The target was CheD, a probable chemoreceptor glutamine deamidase from Bacillota. Its site consisted mostly of loops, with some helix and strand, and offered exposed backbone, nonpolar side chains and positive charges.

Target sequence: MSSDDIRVGIADYKIGQAPHRIMTVGLGSCIGTIIYDEKSKVGGLSHIMLPDSKPFSAKSDVNPAKFADTAIPLMYQQLKRRVPNGRFKAKVVGGANMFSFKSATSGTGNIGQRNAEAVMEVLKELRIPVVASHTGGNSGRTMIVDLDDFTCMVRIVHQDVIYI

Starting antibody Fv: VH: QVQLVQSGAEVKKPGASVKVSCKASGYDINDYNINWVRQAPGQGLEWMGWILPVYGDTDYAQKVQGRVTMTADTSTSTAYMDLRSLRSDDTAVYYCARLNHPSAHAYMDVWGQGTTVTVSS VL: DIVMTQTPLSLSVTPGQPASISCKSSQSLYDSGRGQQLYWYLQKPGQPPQLLIYEASNRYSGVPDRFSGSGSGTDFTLKISRVEAEDVGIYYCMQLFQLPLTFGQGTKVEIK

Predicted starting complex, target first:
Amino acid sequence: MSSDDIRVGIADYKIGQAPHRIMTVGLGSCIGTIIYDEKSKVGGLSHIMLPDSKPFSAKSDVNPAKFADTAIPLMYQQLKRRVPNGRFKAKVVGGANMFSFKSATSGTGNIGQRNAEAVMEVLKELRIPVVASHTGGNSGRTMIVDLDDFTCMVRIVHQDVIYI
Amino acid sequence: QVQLVQSGAEVKKPGASVKVSCKASGYDINDYNINWVRQAPGQGLEWMGWILPVYGDTDYAQKVQGRVTMTADTSTSTAYMDLRSLRSDDTAVYYCARLNHPSAHAYMDVWGQGTTVTVSS
Amino acid sequence: DIVMTQTPLSLSVTPGQPASISCKSSQSLYDSGRGQQLYWYLQKPGQPPQLLIYEASNRYSGVPDRFSGSGSGTDFTLKISRVEAEDVGIYYCMQLFQLPLTFGQGTKVEIK
């Protein structure tokens, strides 16, 4: 990993531009979402943990970057301020079911799917097209995006690297 | 920093119930799964079940199904294990352990200090 | 239920010498997405278990490099290249392949 890479931690988001890469590691049940404008070469990468902030609305110290329904709109709002005429697209990575056991019948094993669905729903509501995705399954992933051309390298635990 | 701190030792009679608490600090209890594992004197480790605090979802080991209830109070960052109809063979140290699922690898990395439950007539 | 069988159940080691512990499962622990769902724990006297190795071969943060795990499918090994006094305790393998989660019987390691 280059020391110039923009690193996005869990429950966080950051905005960057060419010539940097922007990345997030450790996508188990979490989702990485890149929203970007090709012409300006500006993009934001979000790393959410949970689908819905509304059950947490009574708490005063809630981190909005943790939730799909708050992190993605807030990051998009910042992207629009930086590039008012941007034509934004998205790529989505993650949402593994880390507990895909044949004997588990509760919702415990489906948090990754809930996260992926929530991210897709938020992007649809914002009218941001998702042009590539690698979600679901039971493998952990690392998401690395080149901000020059928005090629997304996906490092999949126990599998070969792919590009989307 | 990340800690699971459990309630103190309990002495119970057969037929009673026990409720063990597990308080999380240094992280948000809603972000991780909580397991309960017990260890009878001089014996190995036995998984009892788990809870996903954010939704209250649980799975229980068949051996304790029907006698155990696992809950969480997210406002106090505390998980609970309630074991009913106690028998002498429920005498054990009860551990809670955090299970990581948000990152690329699942593992139980942080364990509570253990709670000794003694069931004797 | 997946039965986890450890050998030996007890091991007496001269300080500085290697130790090796075997764990065999009653069925494969390999998951195509999650890898080898085999874990090693050390329980020191009077303490809760502590994680040493995850997914058969990965050392957990802070675990000395004298500990290494290997194996696949149904056969797994934990090795300690040079046993130290602080390594005394009971070693458990555990599977996270399916519910219920199950542990081996434990291997007691002591210094002679």
């Amino acid at each position: 990993m280059s020391s110039d890479d923009i690193r996005v931690g869990i429950a966080d988001y950051k905005i960057g531009q060419a010539p940097h890469r922007i990345m997030t590691v450790g996508l188990g049940s979490c989702i990485g979402t890149i929203i970007y404008d090709e012409k300006s070469k500006v993009g934001g990468l979000s790393h959410i943990m949970l689908p819905d902030s509304k059950p947490f609305s009574a708490k005063s110290d809630v981190n909005p970057a943790k939730f799909a329904d708050t992190a993605i709109p807030l990051m998009y709002q910042q992207l629009k301020r930086r590039v008012p005429n941007g034509r934004f697209k998205a790529k989505v990575v993650g949402g593994a079911n880390m507990f895909s056991f044949k004997s588990a019948t509760s919702g415990t094993g489906n948090i990754g799917q809930r996260n992926a669905e929530a991210v897709m729903e938020v992007l649809k509501e914002l009218r941001i097209p998702v042009v590539a995705s690698h979600t679901g399954g039971n493998s952990g992933r690392t998401m690395i995006v080149d901000l020059d051309d928005f090629t997304c390298m996906v490092r999949i635990v126990h599998q070969d690297v792919i590009y989307i | 920093q990340v800690q699971l701190v459990q309630s103190g030792a309990e002495v119970k009679k057969p037929g009673a119930s026990v409720k063990v608490s597990c308080k999380a600090s240094g992280y948000d209890i809603n972000d991780y799964n909580i397991n309960w594992v017990r260890q009878a004197p001089g014996q190995g480790l036995e998984w009892m079940g788990w809870i996903l605090p954010v939704y209250g979802d649980t799975d229980y080991a068949q051996k304790v199904q029907g006698r155990v209830t696992m809950t969480a109070d997210t406002s106090t960052s505390t998980a609970y294990m309630d074991l009913r109809s106690l028998r002498s063979d429920d005498t054990a140290v009860y551990y809670c352990a955090r299970l990581n699922h948000p990152s690329a690898h699942a593992y139980m990395d942080v364990w509570g200090q253990g709670t000794t439950v003694t069931v004797s007539s | 239920d997946i039965v986890m069988t450890q050998t030996p159940l007890s091991l007496s080691v001269t300080p500085g010498q290697p130790a090796s512990i075997s764990c065999k499962s009653s069925q494969s622990l390999y998951d195509s997405g999650r890898g080898q769902q085999l874990y090693w724990y050390l329980q020191k006297p009077g303490q809760p278990p502590q994680l040493l190795i995850y997914e058969a071969s990965n050392r957990y943060s802070g675990v000395p490099d004298r500990f290494s795990g290997s194996g696949s499918g149904t056969d797994f090994t934990l090795k300690i290249s040079r046993v130290e006094a602080e390594d005394v305790g009971i070693y458990y393998c555990m599977q996270l392949f399916q519910l219920p989660l199950t542990f081996g019987q434990g291997t007691k390691v002591e210094i002679k």

All structures and outcomes here came from computation, and none was measured in an assay. Numbering runs sequentially along each chain, not by an antibody scheme. Binder residues are marked heavy or light, and all others belong to CheD.

In the starting model, heavy CDR-H3 ran along the backbone of Gly28 and Ser29. Heavy Asp28 and Asp31 formed salt bridges with Lys66, as heavy Asp57 did with Arg114. Side chains from both antibody chains gathered around Phe99 and Phe101, while light CDR-L1 met Asn138 and Ser139. Each step was compared with the template, meaning the best design up to that point.

The first step put aspartate in place of light Leu96, and the predicted call was far worse. The leucine had rested against Phe101, whereas the variant could not be placed reliably on CheD. The cost of burying a carboxylate beside an aromatic ring was a plausible cause.

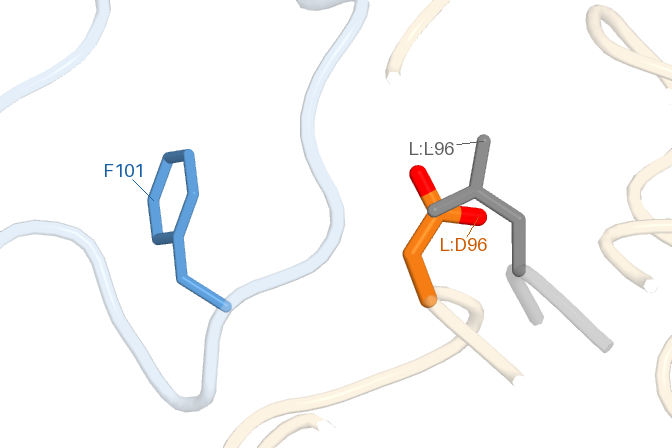
Aspartate in place of light Leu96 near Phe101, with the old side chain gray, the new one orange and the target blue. Each close-up shows one of several predicted models, with close polar atoms joined by dashes; a bond that most other predictions lack is treated as absent in the text.

Computationally, the binder carrying tyrosine in place of heavy Asp31 bound far less favorably than the template. The aspartate had lain against Met49 while pairing with Lys66. No dependable complex emerged, perhaps because tyrosine both removed the charge and demanded more room.

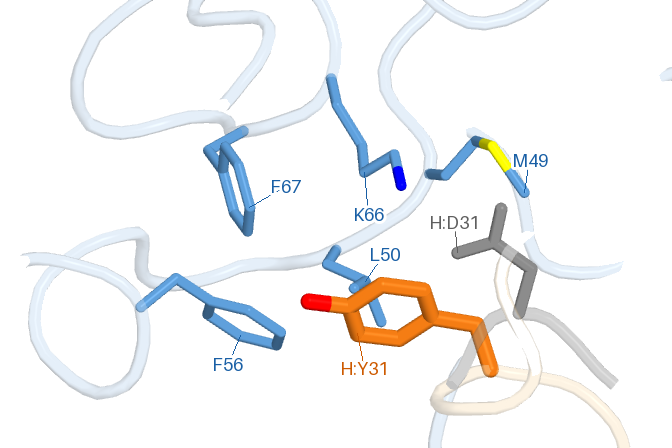
Tyrosine in place of heavy Asp31, laid onto the earlier design's pose, near Met49, Phe56 and Lys66.

With methionine in place of light Asp31 and aspartate in place of light Gly33, predicted binding was much weaker. Light Asp31 had hydrogen-bonded to Asn138, and the glycine backbone to Ser139. The variant's position was too uncertain to read new contacts, and neither replacement could be blamed alone.

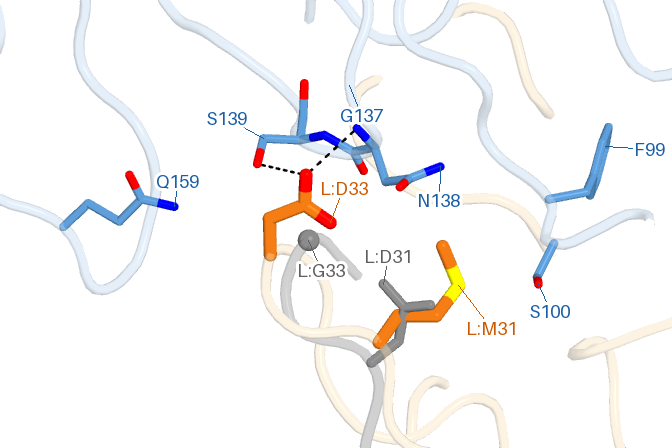
Methionine in place of light Asp31 and aspartate in place of light Gly33, near Asn138 and Ser139.

Next came glutamate in place of heavy Asp57, and the computed call was better. The aspartate had paired with Arg114, touched Thr108 and hydrogen-bonded to that threonine's backbone. Glutamate kept only the salt bridge, so its extra methylene may have let the charges meet at a more comfortable angle. This variant became the template.

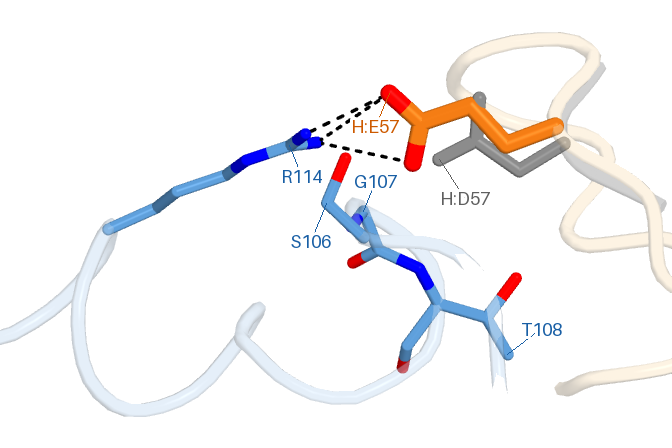
Glutamate in place of heavy Asp57, near Thr108 and Arg114.

In the model, the binder with phenylalanine in place of heavy Asp31 bound far less favorably than the template. No trustworthy arrangement showed what became of the contacts with Met49 and Lys66. Both aromatic replacements had now fared alike, suggesting that the trouble lay in bulk or lost charge rather than tyrosine's hydroxyl.

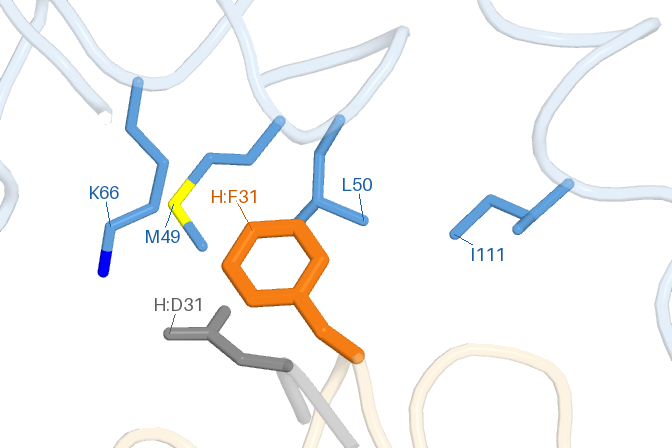
Phenylalanine in place of heavy Asp31, near Met49 and Lys66.

After tyrosine was put in place of light Arg34, binding was predicted to be much weaker. Arginine had stretched along Phe101 and Asn138, but the variant had no well-defined binding mode. A rigid ring may have been unable to follow the path of that flexible side chain.

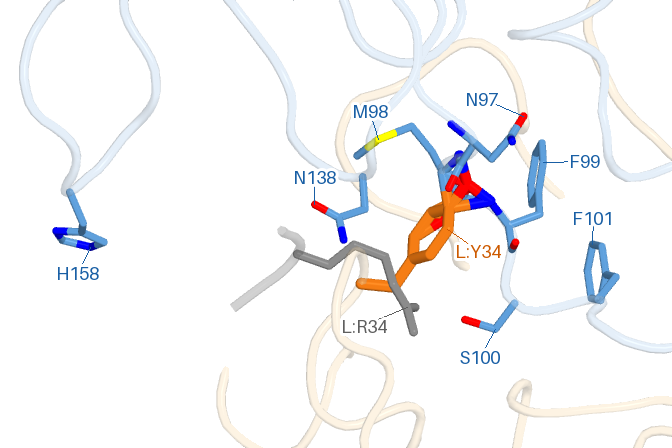
Tyrosine in place of light Arg34, near Met98, Phe101 and Asn138.

For threonine in place of heavy Ser103, the predicted call was better. Either residue made the same backbone hydrogen bond with Gly28, but neighboring heavy Pro102 now added one to the backbone of Cys30. Threonine branches close to the main chain and restricts its shape, which may have settled the loop against CheD. The replacement joined heavy Glu57 in the template.

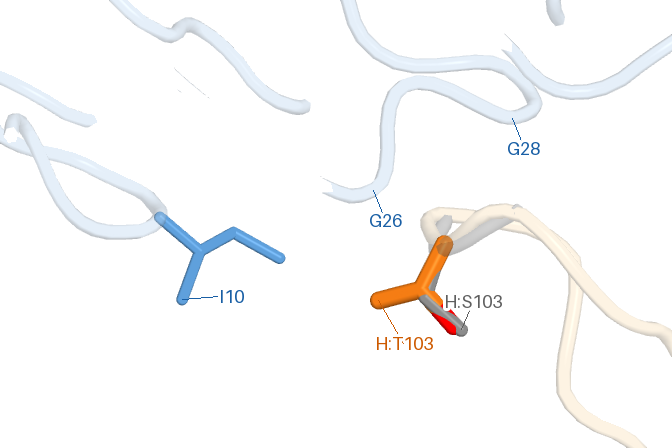
Threonine in place of heavy Ser103, near Ile10, Gly26 and Gly28.

Computationally, the binder carrying serine in place of light Arg34 and threonine in place of light Phe97 bound comparably to the template, which was retained. Serine traded arginine's packing against Phe101 and Asn138 for hydrogen bonds, from its side chain to the Asn138 backbone and from its backbone to His158. Light position 97 only grazed Phe101 before and after, and heavy His101 drew away from Met98. The new polar contacts may have offset the lost packing.

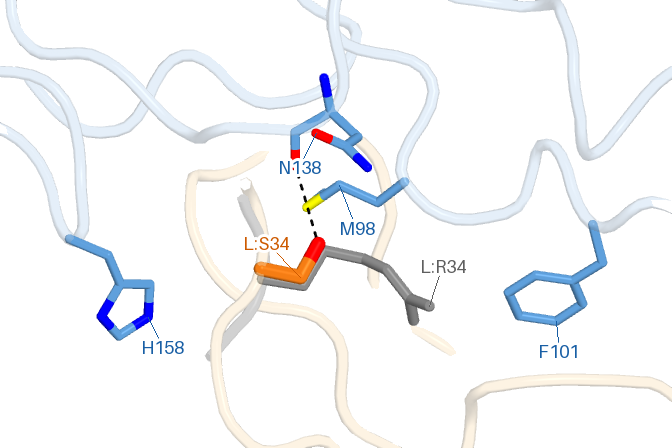
Serine in place of light Arg34, near Phe101, Asn138 and His158.

With phenylalanine in place of heavy Tyr55 and arginine in place of heavy Glu57, modelled binding was weaker. The ring still met Ile111 and Arg114 and also reached Pro51. The arginine lay against Gly107, putting a positive charge beside Arg114 where a salt bridge had been. Elsewhere, contacts with Phe101, Ser103 and Thr105 were lost. Repulsion seemed the likelier cause, although the replacements were not tested separately.

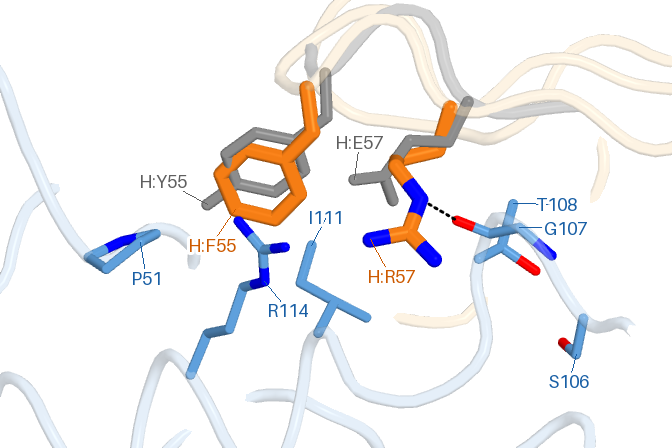
Phenylalanine in place of heavy Tyr55 and arginine in place of heavy Glu57, near Pro51, Gly107, Ile111 and Arg114.

Phenylalanine in place of heavy Pro102 drew a computed call of no real difference. The ring kept proline's contact with Met49 and added packing against Ile10 and Cys30. The backbone bond with Gly28 survived, but those with Ser29 and Cys30 went, as did the bond from light Gly33 to Ser139. Nonpolar contact apparently compensated for the hydrogen bonds, and the template stood.

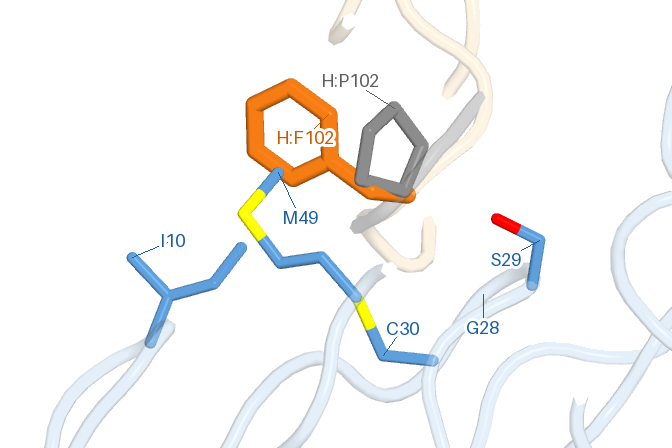
Phenylalanine in place of heavy Pro102, near Ile10, Cys30 and Met49.

The binder with leucine in place of heavy His105 was predicted to bind about as well as the template, and was not carried forward. Histidine had leaned on Val157, while leucine found no lasting partner. Heavy Thr103 also lost its bond with Gly28, and light Arg34 its packing against Asn138, so these contacts seemed dispensable here.

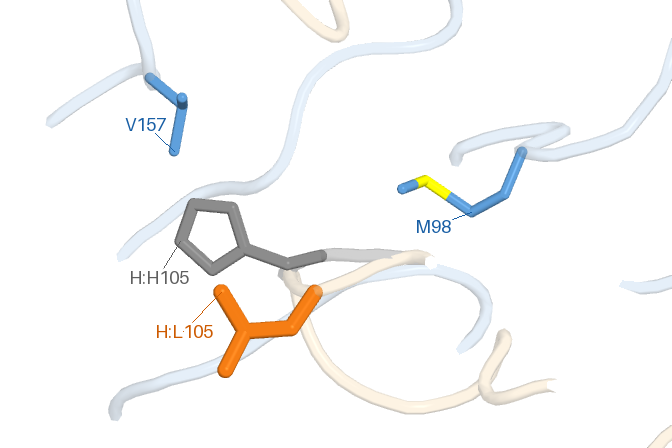
Leucine in place of heavy His105, near Met98 and Val157.

After lysine was put in place of light Arg34 and proline in place of light Leu96, expected binding was weaker. Lysine left Phe101, lying against Met98 and Asn138 and bonding to the Asn97 and Asn138 backbones. Proline gave up leucine's hold on Phe101 and merely brushed Phe99. Heavy Trp50 also lost Phe101, and heavy His101 lost Phe99 and a backbone bond with Ser29, although heavy Tyr55 gained contacts around Pro51. Poorer cover of the target's phenylalanines may have outweighed the gains, but each replacement's share was unresolved.

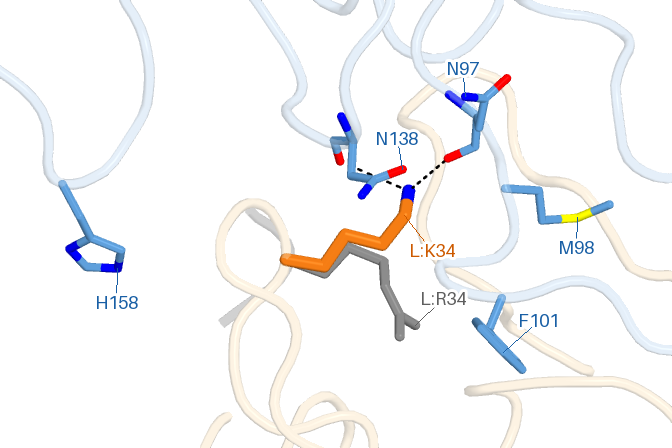
Lysine in place of light Arg34, near Asn97, Met98, Phe101 and Asn138.

For leucine in place of heavy Asn33 together with phenylalanine in place of heavy Pro102, the predicted call was better. Asparagine had scarcely reached Phe99 and Thr108, whereas leucine sat against Phe99. The new phenylalanine again met Ile10, Cys30 and Met49 at the expense of backbone bonds with Ser29 and Cys30. Heavy Ala104 gained a backbone bond with Gly26, while heavy His101 lost its packing against Met98, heavy Thr103 its bond with Gly28 and light Gly33 its bond to Ser139. Since the phenylalanine alone had been neutral on this template, the leucine appeared to tip the balance, though it may have needed its partner. Both entered the template.

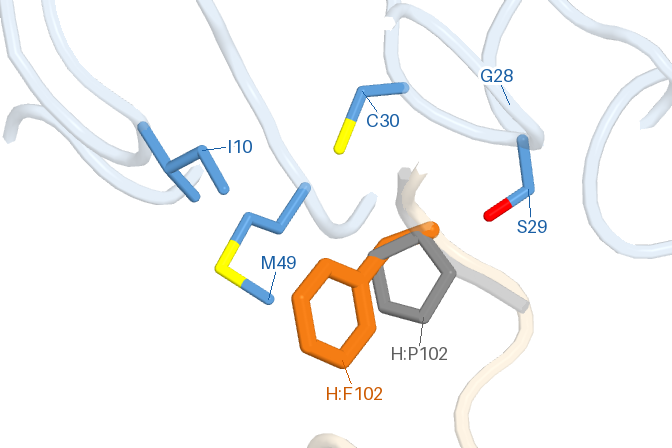
Phenylalanine in place of heavy Pro102, near Ile10, Gly28, Cys30 and Met49.

Computationally, the binder carrying histidine in place of heavy Leu33 and glutamine in place of light Gly33 bound less favorably than the template. Histidine still touched Phe99, and glutamine packed and hydrogen-bonded at Asn138 and Ser139, which glycine had only skimmed. However, heavy Leu52 lost its packing against Thr108, heavy Asp59 its packing against the target's Ala104, and heavy Ala104 its bond with Gly26. A more polar neighbor for Phe99, or a shift caused by the glutamine, could have been responsible.

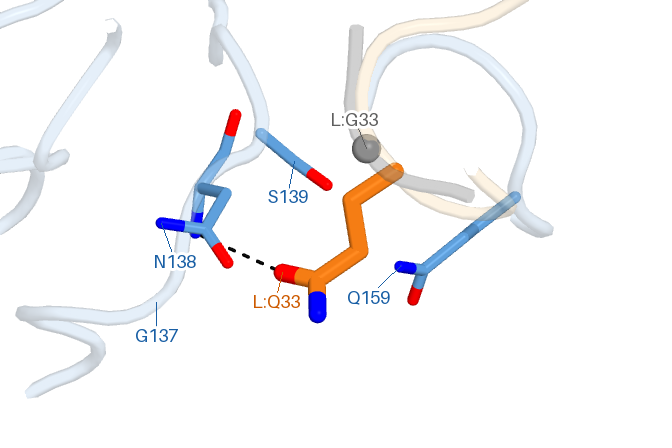
Glutamine in place of light Gly33, near Asn138 and Ser139.

The best design of the series carried heavy Leu33, Glu57, Phe102 and Thr103, with the light chain unchanged. It ranked far above the start, and its interface was predicted with confidence.

Final sequence: VH: QVQLVQSGAEVKKPGASVKVSCKASGYDINDYLINWVRQAPGQGLEWMGWILPVYGETDYAQKVQGRVTMTADTSTSTAYMDLRSLRSDDTAVYYCARLNHFTAHAYMDVWGQGTTVTVSS VL: DIVMTQTPLSLSVTPGQPASISCKSSQSLYDSGRGQQLYWYLQKPGQPPQLLIYEASNRYSGVPDRFSGSGSGTDFTLKISRVEAEDVGIYYCMQLFQLPLTFGQGTKVEIK

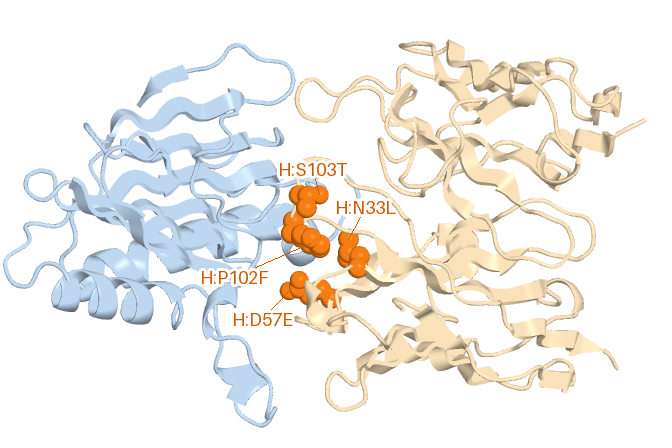
The whole final complex, with CheD pale blue, the binder pale orange and the side chains that differ from the start as orange spheres.

Overall, the predictions favored acidic side chains opposite CheD's positive charges: aspartate at heavy 31, accompanied by heavy Asp28, for Lys66, and glutamate at heavy 57 for Arg114. They favored nonpolar cover for Phe99 and Phe101, supplied by heavy Leu33, Trp50 and Leu99 and by light Leu96 and Leu99. Along Gly26 to Cys30, they favored a CDR-H3 that paired backbone with backbone through heavy positions 101, 102 and 104, with threonine at heavy 103 and, when heavy Leu33 was present, phenylalanine at heavy 102.

Heavy 105 tolerated leucine, and light 34 and 97 jointly tolerated small polar residues. The predictions argued against aromatic rings at heavy 31, tyrosine at light 34 and aspartate at light 96. On the less certain evidence of paired replacements, they also discouraged a positive charge at heavy 57, proline at light 96, histidine at heavy 33, and replacing light Asp31 or Gly33.